Designing an antibody Fv against a DipZ thioredoxin-like C-terminal domain-containing protein

An arginine on a strand, two positions along from a loop aspartate, is the most distinctive residue of this site, offering both a charged tip and a long stem to pack against. It belongs to the target, a DipZ thioredoxin-like C-terminal domain-containing protein from Alphaproteobacteria.

Target sequence: MHERPRAELQIRNRLRPNAYRPKGDWTVCKDNATLNQPGGAITCRFHARDLHLVLGPSADDKPPRFKVLVDGKAPGADHGAYIDENGDGTMSDQRLYQLVRQSGAVGGRLFEIQFLDVGAQAFAFTFG

Starting design: VH: EVQLVESGGGLVQPGGSLRLSCAASGLTFSLYSMRWVRQAPGKGLEWVSLILSNGNTFYADSVKGRFIISRHNSKNILYLQMNSLRAEDTAVYFCARGTGGVRRGVWGQGTAVTVSA VL: DIQLTQSPSFLSASVGDRVTITCRASQGIFFVLAWYQQKPGRAPKLLIYAADKLQSGVPSRFSGSGSGTVFTLTISSLQPEDFATYYCQQTFPPPYTFGQGTKLEIK

In silico complex, binder last:
């Protein structure tokens, strides 16, 4: 039986183990985590106007799809520039993705990103 | 395999308009972000605009309100509509796949735009 | 907007020299920085992405380093074909600015 590493993101001083909860089958590398099977997720409780996540595809072929939830629901008016109001997005490039921008008062929220395709790489959260 | 070919450049008077096209082949165009970058004669590179696969757009301050990036996914064509042209818009305009700084980024050869009376 | 300042703007060097070009960002951009080479009349060519990752097909004499605000491009032993203009670019937030360029000429 092939043993796989426990999914625990260790990415460039920005993702701390107790600040997020990865789910699914991840290969953990020095500067990223790569999703091995569809259906993985990362959750993060945050208090900021902006939530950004550095993401990228592991291969230069079909961009992985993802879905963002805020407090278990579609982000609606709180969607960032790289997703729609339903929370749907794709990662065609390695870059910083603004995924949430709270439209009203800034409060504590539960962020979740669900990865629909293999080949997603996650690197770091930033908050604004 | 991936090729990007710009066209539509030329000579235009200040205040005029011009539409650039970038024909893409060898890729599933609709899945990728696309961008325009320009270079004035003897000058450095300047990022102009980006359009995401979902249609969201971003612009450099120098062109906001005058330039409109768009895409026609079924035709595999990226466009740049340039309005209210000024002398400082004179440049070679490149199209490129992606947001920039991505693995296997592909650039076109560029198309020259001259804005002159 | 994030400003990228390259130093030097102009560099004269001989074949075989080791050359270092610096790019300084006006604010932190993590590792989201790329280096390009451009020869006259040509489109830019990507050399380094994500600060230190070598693009496929680029000779191993090219390397990048840095994170946060200061980044370097190093050519360990200059070849005749390396005389060109070099640009850094950040793709952290829009606008995705370039440095002003470094022209590398033969001495």
């Amino acid at each position: 039986m092939h043993e796989r590493p426990r999914a625990e993101l260790q990415i460039r001083n920005r993702l701390r183990p107790n600040a997020y909860r990865p789910k699914g089958d991840w290969t953990v590398c020095k500067d990223n985590a790569t999703l091995n099977q569809p259906g993985g997720a990362i959750t993060c409780r945050f208090h900021a106007r902006d939530l950004h996540l550095v993401l990228g595809p592991s291969a230069d072929d079909k961009p992985p799809r993802f879905k963002v939830l805020v407090d278990g629901k579609a982000p609606g008016a709180d969607h960032g520039a790289y997703i729609d109001e339903n929370g749907d997005g794709t990662m065609s490039d390695q870059r910083l993705y603004q995924l949430v921008r709270q439209s009203g008062a800034v409060g504590g929220r539960l962020f979740e990103i669900q990865f629909l395709d293999v080949g997603a790489q996650a690197f770091a959260f930033t908050f604004g | 395999e991936v090729q990007l070919v710009e066209s539509g450049g030329g000579l235009v008077q200040p205040g005029g308009s011009l539409r650039l096209s970038c024909a893409a082949s060898g890729l599933t165009f609709s899945l990728y972000s696309m961008r325009w970058v320009r270079q004035a004669p003897g000058k450095g590179l300047e990022w102009v605009s980006l359009i995401l696969s979902n249609g969201n757009t971003f612009y450099a301050d120098s062109v906001k309100g005058r330039f409109i990036i768009s895409r026609h996914n079924s035709k595999n064509i990226l466009y740049l509509q340039m309005n209210s042209l000024r002398a400082e818009d004179t440049a070679v305009y490149f199209c490129a796949r992606g947001t920039g700084g991505v693995r296997r980024g592909v650039w076109g050869q560029g198309t020259a735009v001259t804005v002159s009376a | 907007d994030i400003q990228l300042t390259q130093s030097p703007s102009f560099l004269s060097a001989s074949v075989g020299d080791r050359v270092t070009i610096t790019c300084r960002a006006s604010q932190g951009i993590f590792f989201v920085l790329a280096w390009y080479q451009q020869k006259p009349g040509r489109a830019p060519k990507l050399l380094i992405y994500a600060a230190d990752k070598l693009q496929s097909g680029v000779p191993s004499r090219f390397s990048g380093s840095g994170s946060g605000t200061v980044f370097t491009l190093t050519i360990s032993s200059l070849q005749p074909e390396d005389f060109a203009t070099y640009y850094c670019q950040q793709t952290f937030p829009p606008p995705y600015t370039f440095g002003q360029g470094t022209k590398l000429e033969i001495k």

All structures and binding effects here are computed predictions, not experimental findings. H: and L: mark the binder's heavy and light chains, unprefixed residues are the target's, and numbering runs sequentially along each chain. Each round edits the parent sequence, the best design so far, and only improvements are kept.

1. Problem: Does H:G98S + L:V32L compromise recognition of the target? Solution: No, predicted recognition improves. H:Gly98 only grazes Asp93, whereas serine hydrogen-bonds to Asp93 and Arg95. L:Val32 has no steady contact, but the longer leucine reaches Gln94 and Arg95. The pose shifts and some heavy-chain CDR3 packing is lost. Either edit may supply the gain, and both enter the parent sequence.

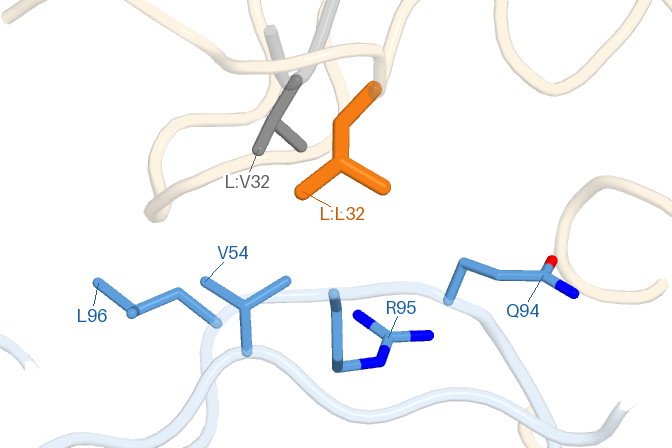
L:V32L is shown with the old side chain gray, the new one orange, and target residues including Gln94 and Arg95 blue. These views use one predicted model apiece and draw its polar contacts as dashes; some don't hold up in repeat predictions, and the text doesn't count them.

2. Problem: Does the H:Y32Q + L:Y96L variant bind less well than the parent sequence? Solution: Yes, far less well, by prediction. H:Tyr32 hydrogen-bonds to the Asp61 backbone and rests on Pro63, while L:Tyr96 hydrogen-bonds to Tyr82 and Arg95. The variant cannot be placed reliably, so its contacts are unknown and neither edit can be singled out.

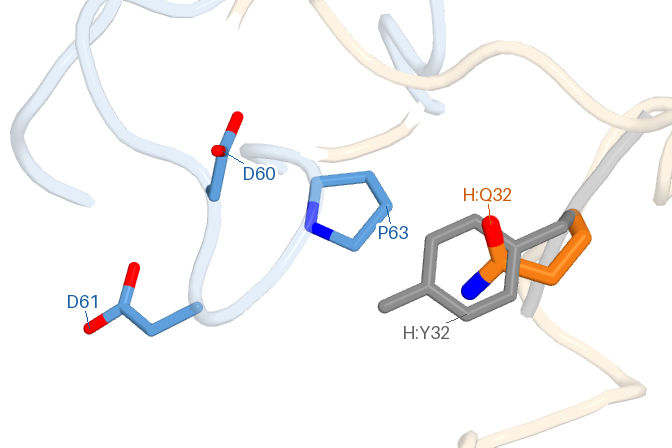
H:Y32Q is shown with Asp60, Asp61 and Pro63.

3. Problem: Does binding get worse or better with H:S33Q? Solution: Worse, the model predicts. Glutamine keeps serine's hydrogen bond to Ser92 and adds one to Arg95, but L:Phe92 loses its backbone hydrogen bond with Leu96. Glutamine may be too long to fit without disturbing the light chain's position.

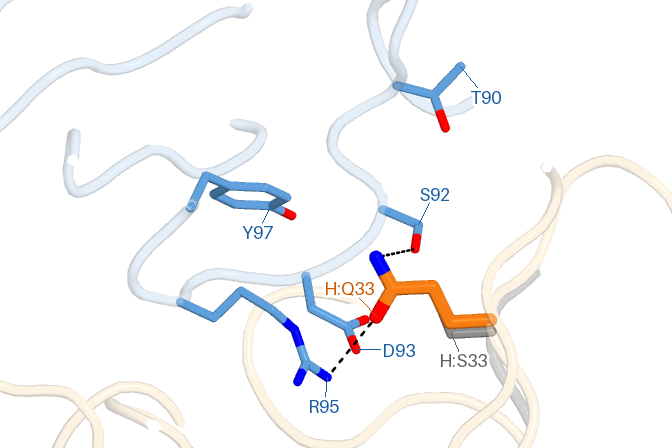
H:S33Q is shown with Ser92, Asp93 and Arg95.

4. Problem: Does L:L32D compromise recognition? Solution: Yes, predicted recognition is severely compromised. Leucine lies against Gln94 and Arg95, while the aspartate variant has no dependable pose. Despite the nearby arginine, this spot seems to prefer leucine-sized nonpolar packing to a short, charged group.

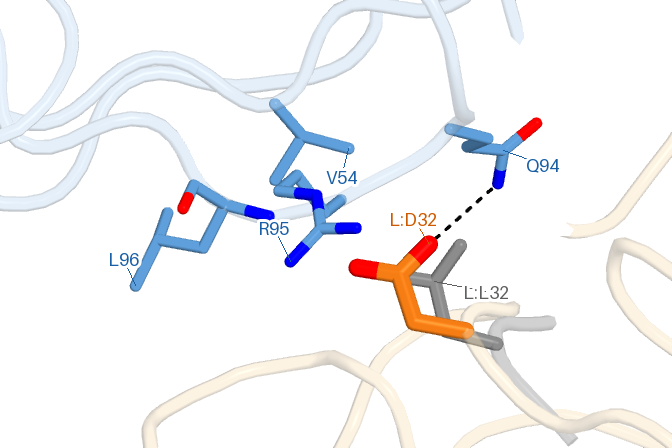
L:L32D is shown with Val54, Gln94 and Arg95.

5. Problem: Does the H:V102F + L:F30Y variant bind less well than the parent sequence? Solution: Yes, it is expected to bind less well. H:Val102 only brushes Asp60, whereas phenylalanine covers Pro57, Asp60 and Asp61. Tyrosine at L:30 keeps Ala124 and gains Thr126 but gives up Arg12 and Val54. Those losses may outweigh the gains, though the edits are not tested separately.

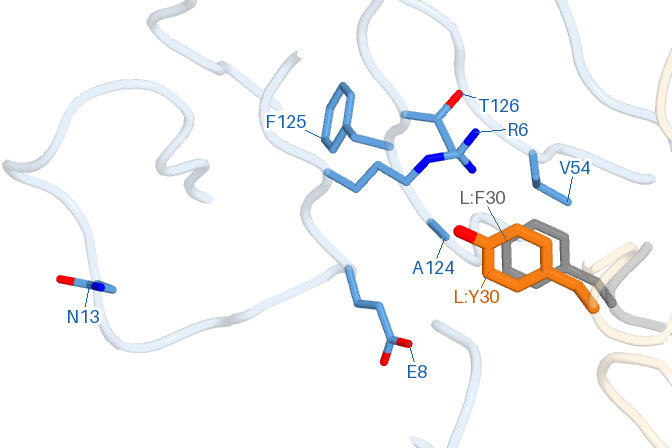
L:F30Y is shown with Val54, Ala124 and Thr126.

6. Problem: Does binding get worse or better with H:Y32W + H:F58L? Solution: Far worse, as modelled. Tryptophan contacts Asp61, Pro63 and Ser92 but lacks tyrosine's hydrogen bond to the Asp61 backbone. H:Leu58 keeps Tyr82 and loses Ala81. Although L:Leu32 gains Val54, L:Phe31 leaves Gln94 and the backbone bond with Leu96 disappears, suggesting a disturbance across both chains.

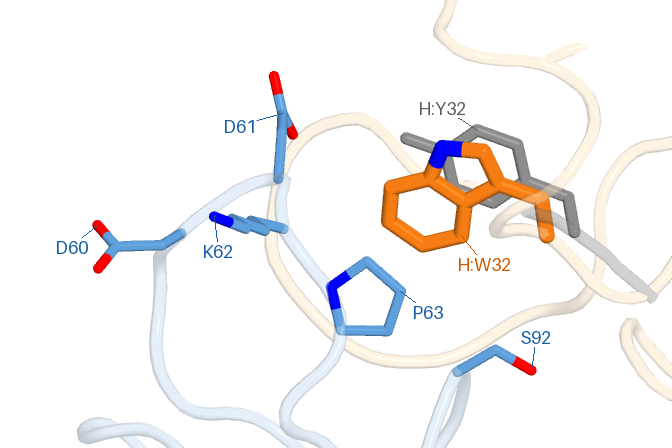
H:Y32W is shown with Asp61, Pro63 and Ser92.

7. Problem: Does L:F92L + L:Y96E compromise recognition? Solution: No, computed recognition improves. L:Leu92 preserves phenylalanine's packing and backbone bond with Leu96. L:Glu96 trades tyrosine's hydrogen bonds to Tyr82 and Arg95 for a salt bridge with Arg95. The pose shifts, and H:Arg35 pairs with Asp93 while also approaching the like-charged Arg95. H:Tyr32 loses its Asp61 bond, and L:Phe31 leaves Gln94. Charge pairing plausibly explains the gain, though neither edit is isolated. Both are carried forward.

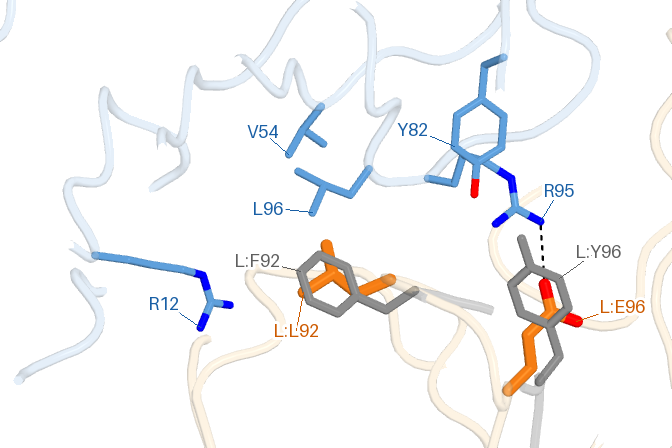
L:F92L + L:Y96E is shown with Tyr82, Arg95 and Leu96.

8. Problem: Does the L:F30L + L:F31Y variant bind less well than the parent sequence? Solution: Yes, less well, by prediction. L:Leu30 retains Val54 but loses Ala124 and Thr126, and L:Tyr31 keeps Phe123 but swaps Val54 for Asp31. Thinner coverage of these strands apparently outweighs a restored H:Tyr32 bond to Asp61 and a new H:Arg104 salt bridge with Asp60.

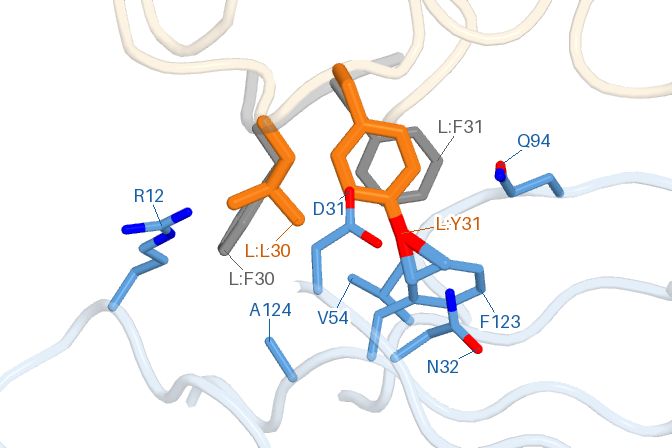
L:F30L + L:F31Y is shown with Asp31, Val54, Phe123 and Ala124.

9. Problem: Does binding get worse or better with H:Y32L + H:S53A? Solution: Most likely neither, the model predicts. Packing on Pro63 dwindles with H:Leu32, and H:Ala53 cannot make serine's hydrogen bond to Thr90. Ser92 now bonds to the H:Leu31 backbone instead of H:Ser33. Both original side chains look dispensable in this pose, but the parent sequence stands.

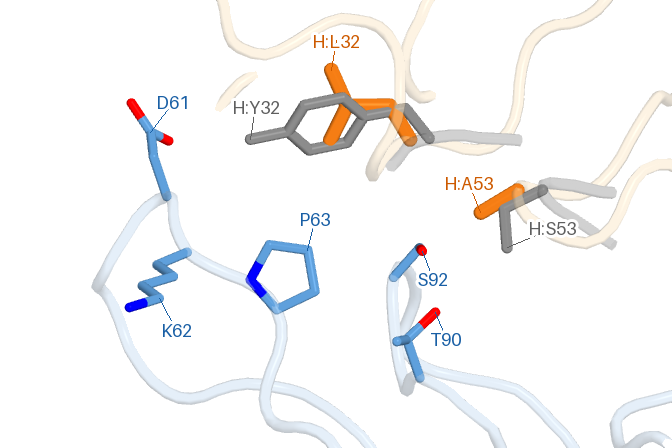
H:Y32L + H:S53A is shown with Pro63, Thr90 and Ser92.

10. Problem: Does H:L52W + L:F30V compromise recognition? Solution: Yes, modelled recognition suffers greatly. In the parent sequence, H:Leu52 rests on Tyr82 and L:Phe30 spans Val54, Ala124 and Thr126. No trustworthy pose emerges for the variant, so crowding by tryptophan and lost reach with valine remain conjectures.

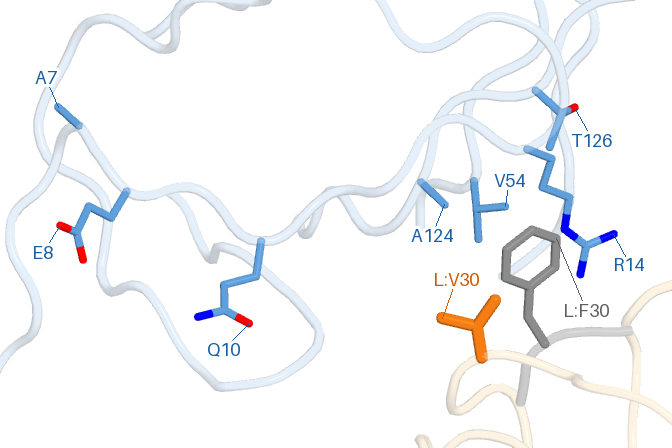
L:F30V is shown with Val54, Ala124 and Thr126.

11. Problem: Does the H:L52D variant bind less well than the parent sequence? Solution: Yes, it is predicted to bind far less well. Leucine packs against Tyr82, which aspartate scarcely reaches. A charged group probably pays for shedding water beside this ring and gains little in return.

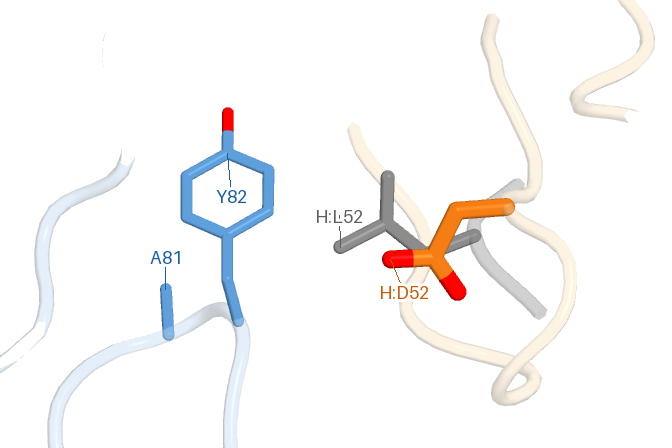
H:L52D is shown with Ala81 and Tyr82.

12. Problem: Does binding get worse or better with H:N56T? Solution: Neither, as far as predictions go. Asparagine hydrogen-bonds to the Ala81 backbone, while threonine only skims that residue. The bond seems to add little, and the parent sequence is unchanged.

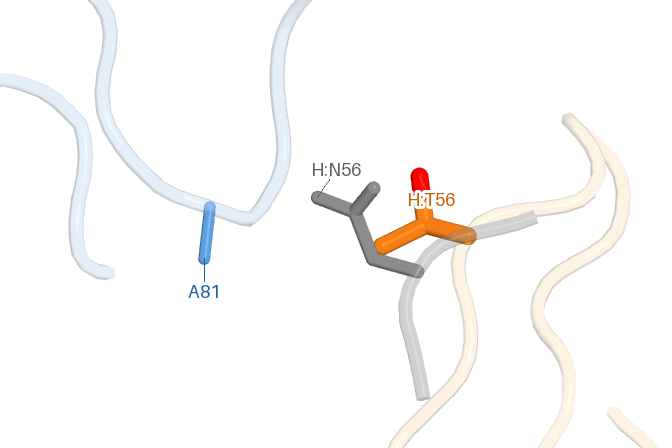
H:N56T is shown with Ala81.

13. Problem: Does H:G101Y compromise recognition? Solution: No, predicted recognition is essentially unaffected. Glycine hardly meets Gln94, whereas tyrosine lies along Pro57, Ser58, Ala59 and Gln94 and hydrogen-bonds to the Ser58 backbone. L:Phe31 regains Gln94 as H:Tyr32 leaves Pro63. The contacts do not explain why no gain follows, and the edit is not kept.

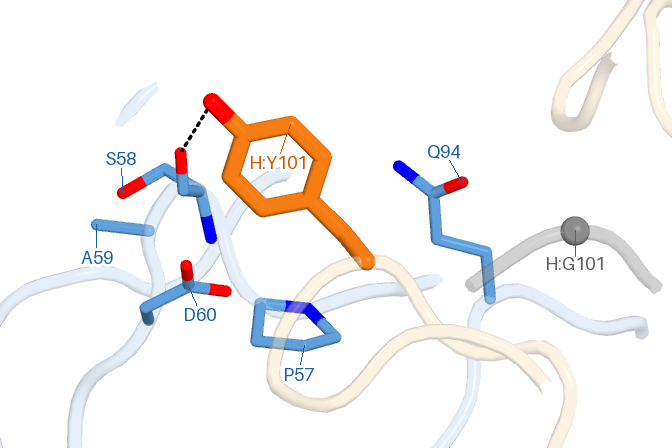
H:G101Y is shown with Pro57, Ser58, Ala59 and Gln94, the old binder overlaid on the new pose.

14. Problem: Does the L:L32F + L:Y49F variant bind less well than the parent sequence? Solution: Yes, far less well, as computed. L:Phe32 keeps Gln94 but trades leucine's Arg95 contact for Val54 and Phe123. L:Leu92 picks up Arg95, and L:Phe30 loses Thr126. Framework position L:49 has no steady target contact either way, so excess bulk at L:32 is the likelier, though unproven, cause.

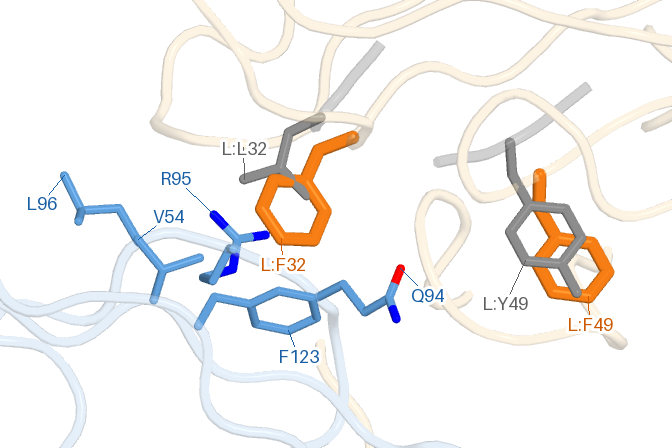
L:L32F + L:Y49F is shown with Val54, Gln94, Arg95 and Phe123.

15. Problem: Does binding get worse or better with H:V102I + L:Y49Q? Solution: Most likely neither, by prediction. H:Val102 grazes Ser92 and Asp93, while isoleucine settles against Ser58, Ala59 and Asp60. L:49 still makes no lasting contact. Extra packing here again seems to buy little, and the parent sequence stays.

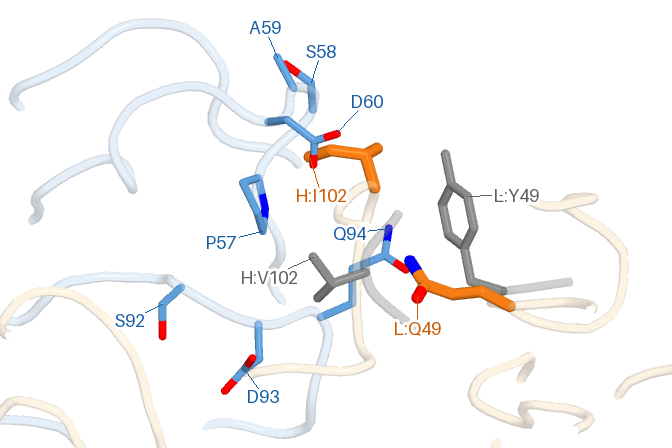
H:V102I + L:Y49Q is shown with Ser58, Ala59, Asp60 and Asp93.

16. Problem: Does H:S33N compromise recognition? Solution: No, modelled recognition improves. Serine hydrogen-bonds to Ser92 and Asp93, asparagine only to Asp93, and H:Ser53 loses its Thr90 bond. These contacts do not account for the gain, though asparagine may meet Asp93 with better geometry. The edit joins the parent sequence.

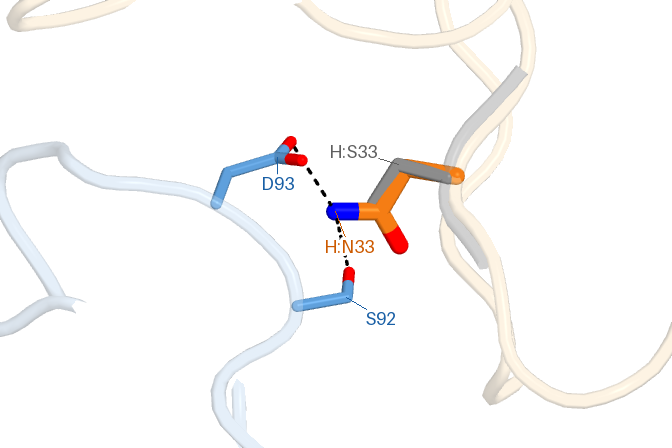
H:S33N is shown with Ser92 and Asp93.

17. Problem: Does the H:L31T + H:N33S variant bind less well than the parent sequence? Solution: Yes, it is expected to bind less well. Threonine, like leucine, touches Pro63, and serine, like asparagine, bonds to Asp93, so the contacts offer no explanation. Undoing round 16 probably contributes, while the share of H:L31T is unknown.

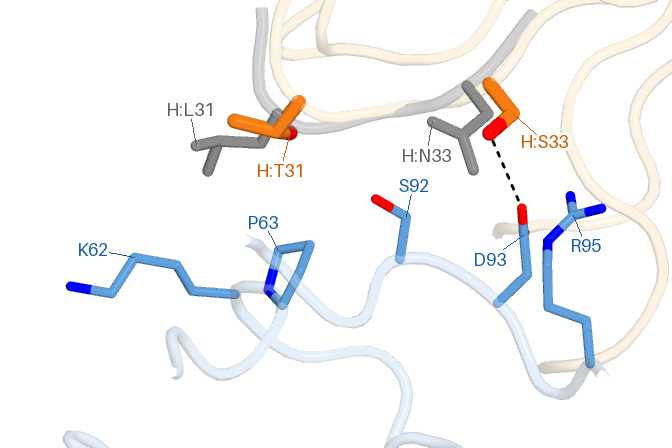
H:L31T + H:N33S is shown with Pro63, Ser92 and Asp93.

The best design comes from round 16 and carries H:S33N + H:G98S + L:V32L + L:F92L + L:Y96E. It is predicted to bind far better than the start, with a confidently modelled interface.

Final sequence: VH: EVQLVESGGGLVQPGGSLRLSCAASGLTFSLYNMRWVRQAPGKGLEWVSLILSNGNTFYADSVKGRFIISRHNSKNILYLQMNSLRAEDTAVYFCARSTGGVRRGVWGQGTAVTVSA VL: DIQLTQSPSFLSASVGDRVTITCRASQGIFFLLAWYQQKPGRAPKLLIYAADKLQSGVPSRFSGSGSGTVFTLTISSLQPEDFATYYCQQTLPPPETFGQGTKLEIK

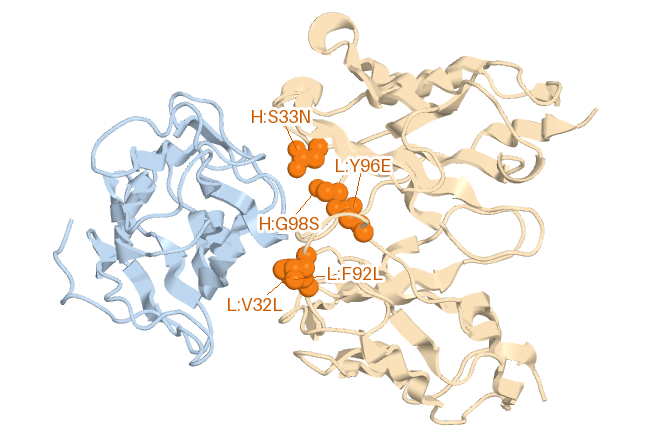
The whole final complex shows the target in pale blue, the binder in pale orange, and side chains differing from the start as orange spheres.

The predictions favor polar and charged partners for Asp93 and Arg95. Glutamate at L:96 pairs with Arg95, while Asp93 takes a salt bridge from H:Arg35 and hydrogen bonds from the compact H:Asn33 and H:Ser98. Around this center they favor nonpolar packing: leucine at L:32 against Gln94 and Arg95, at H:52 against Tyr82 and at L:92 against Leu96, where a backbone bond also forms. Phenylalanines at L:30 and L:31 cover Val54, Phe123, Ala124 and Thr126.

The predictions disfavor aspartate at L:32 or H:52 and glutamine at H:33. Paired edits also suggest avoiding large rings at L:32 or H:52 and leaving the two phenylalanines in place. Extra packing along Pro57 to Asp60 brings no predicted benefit.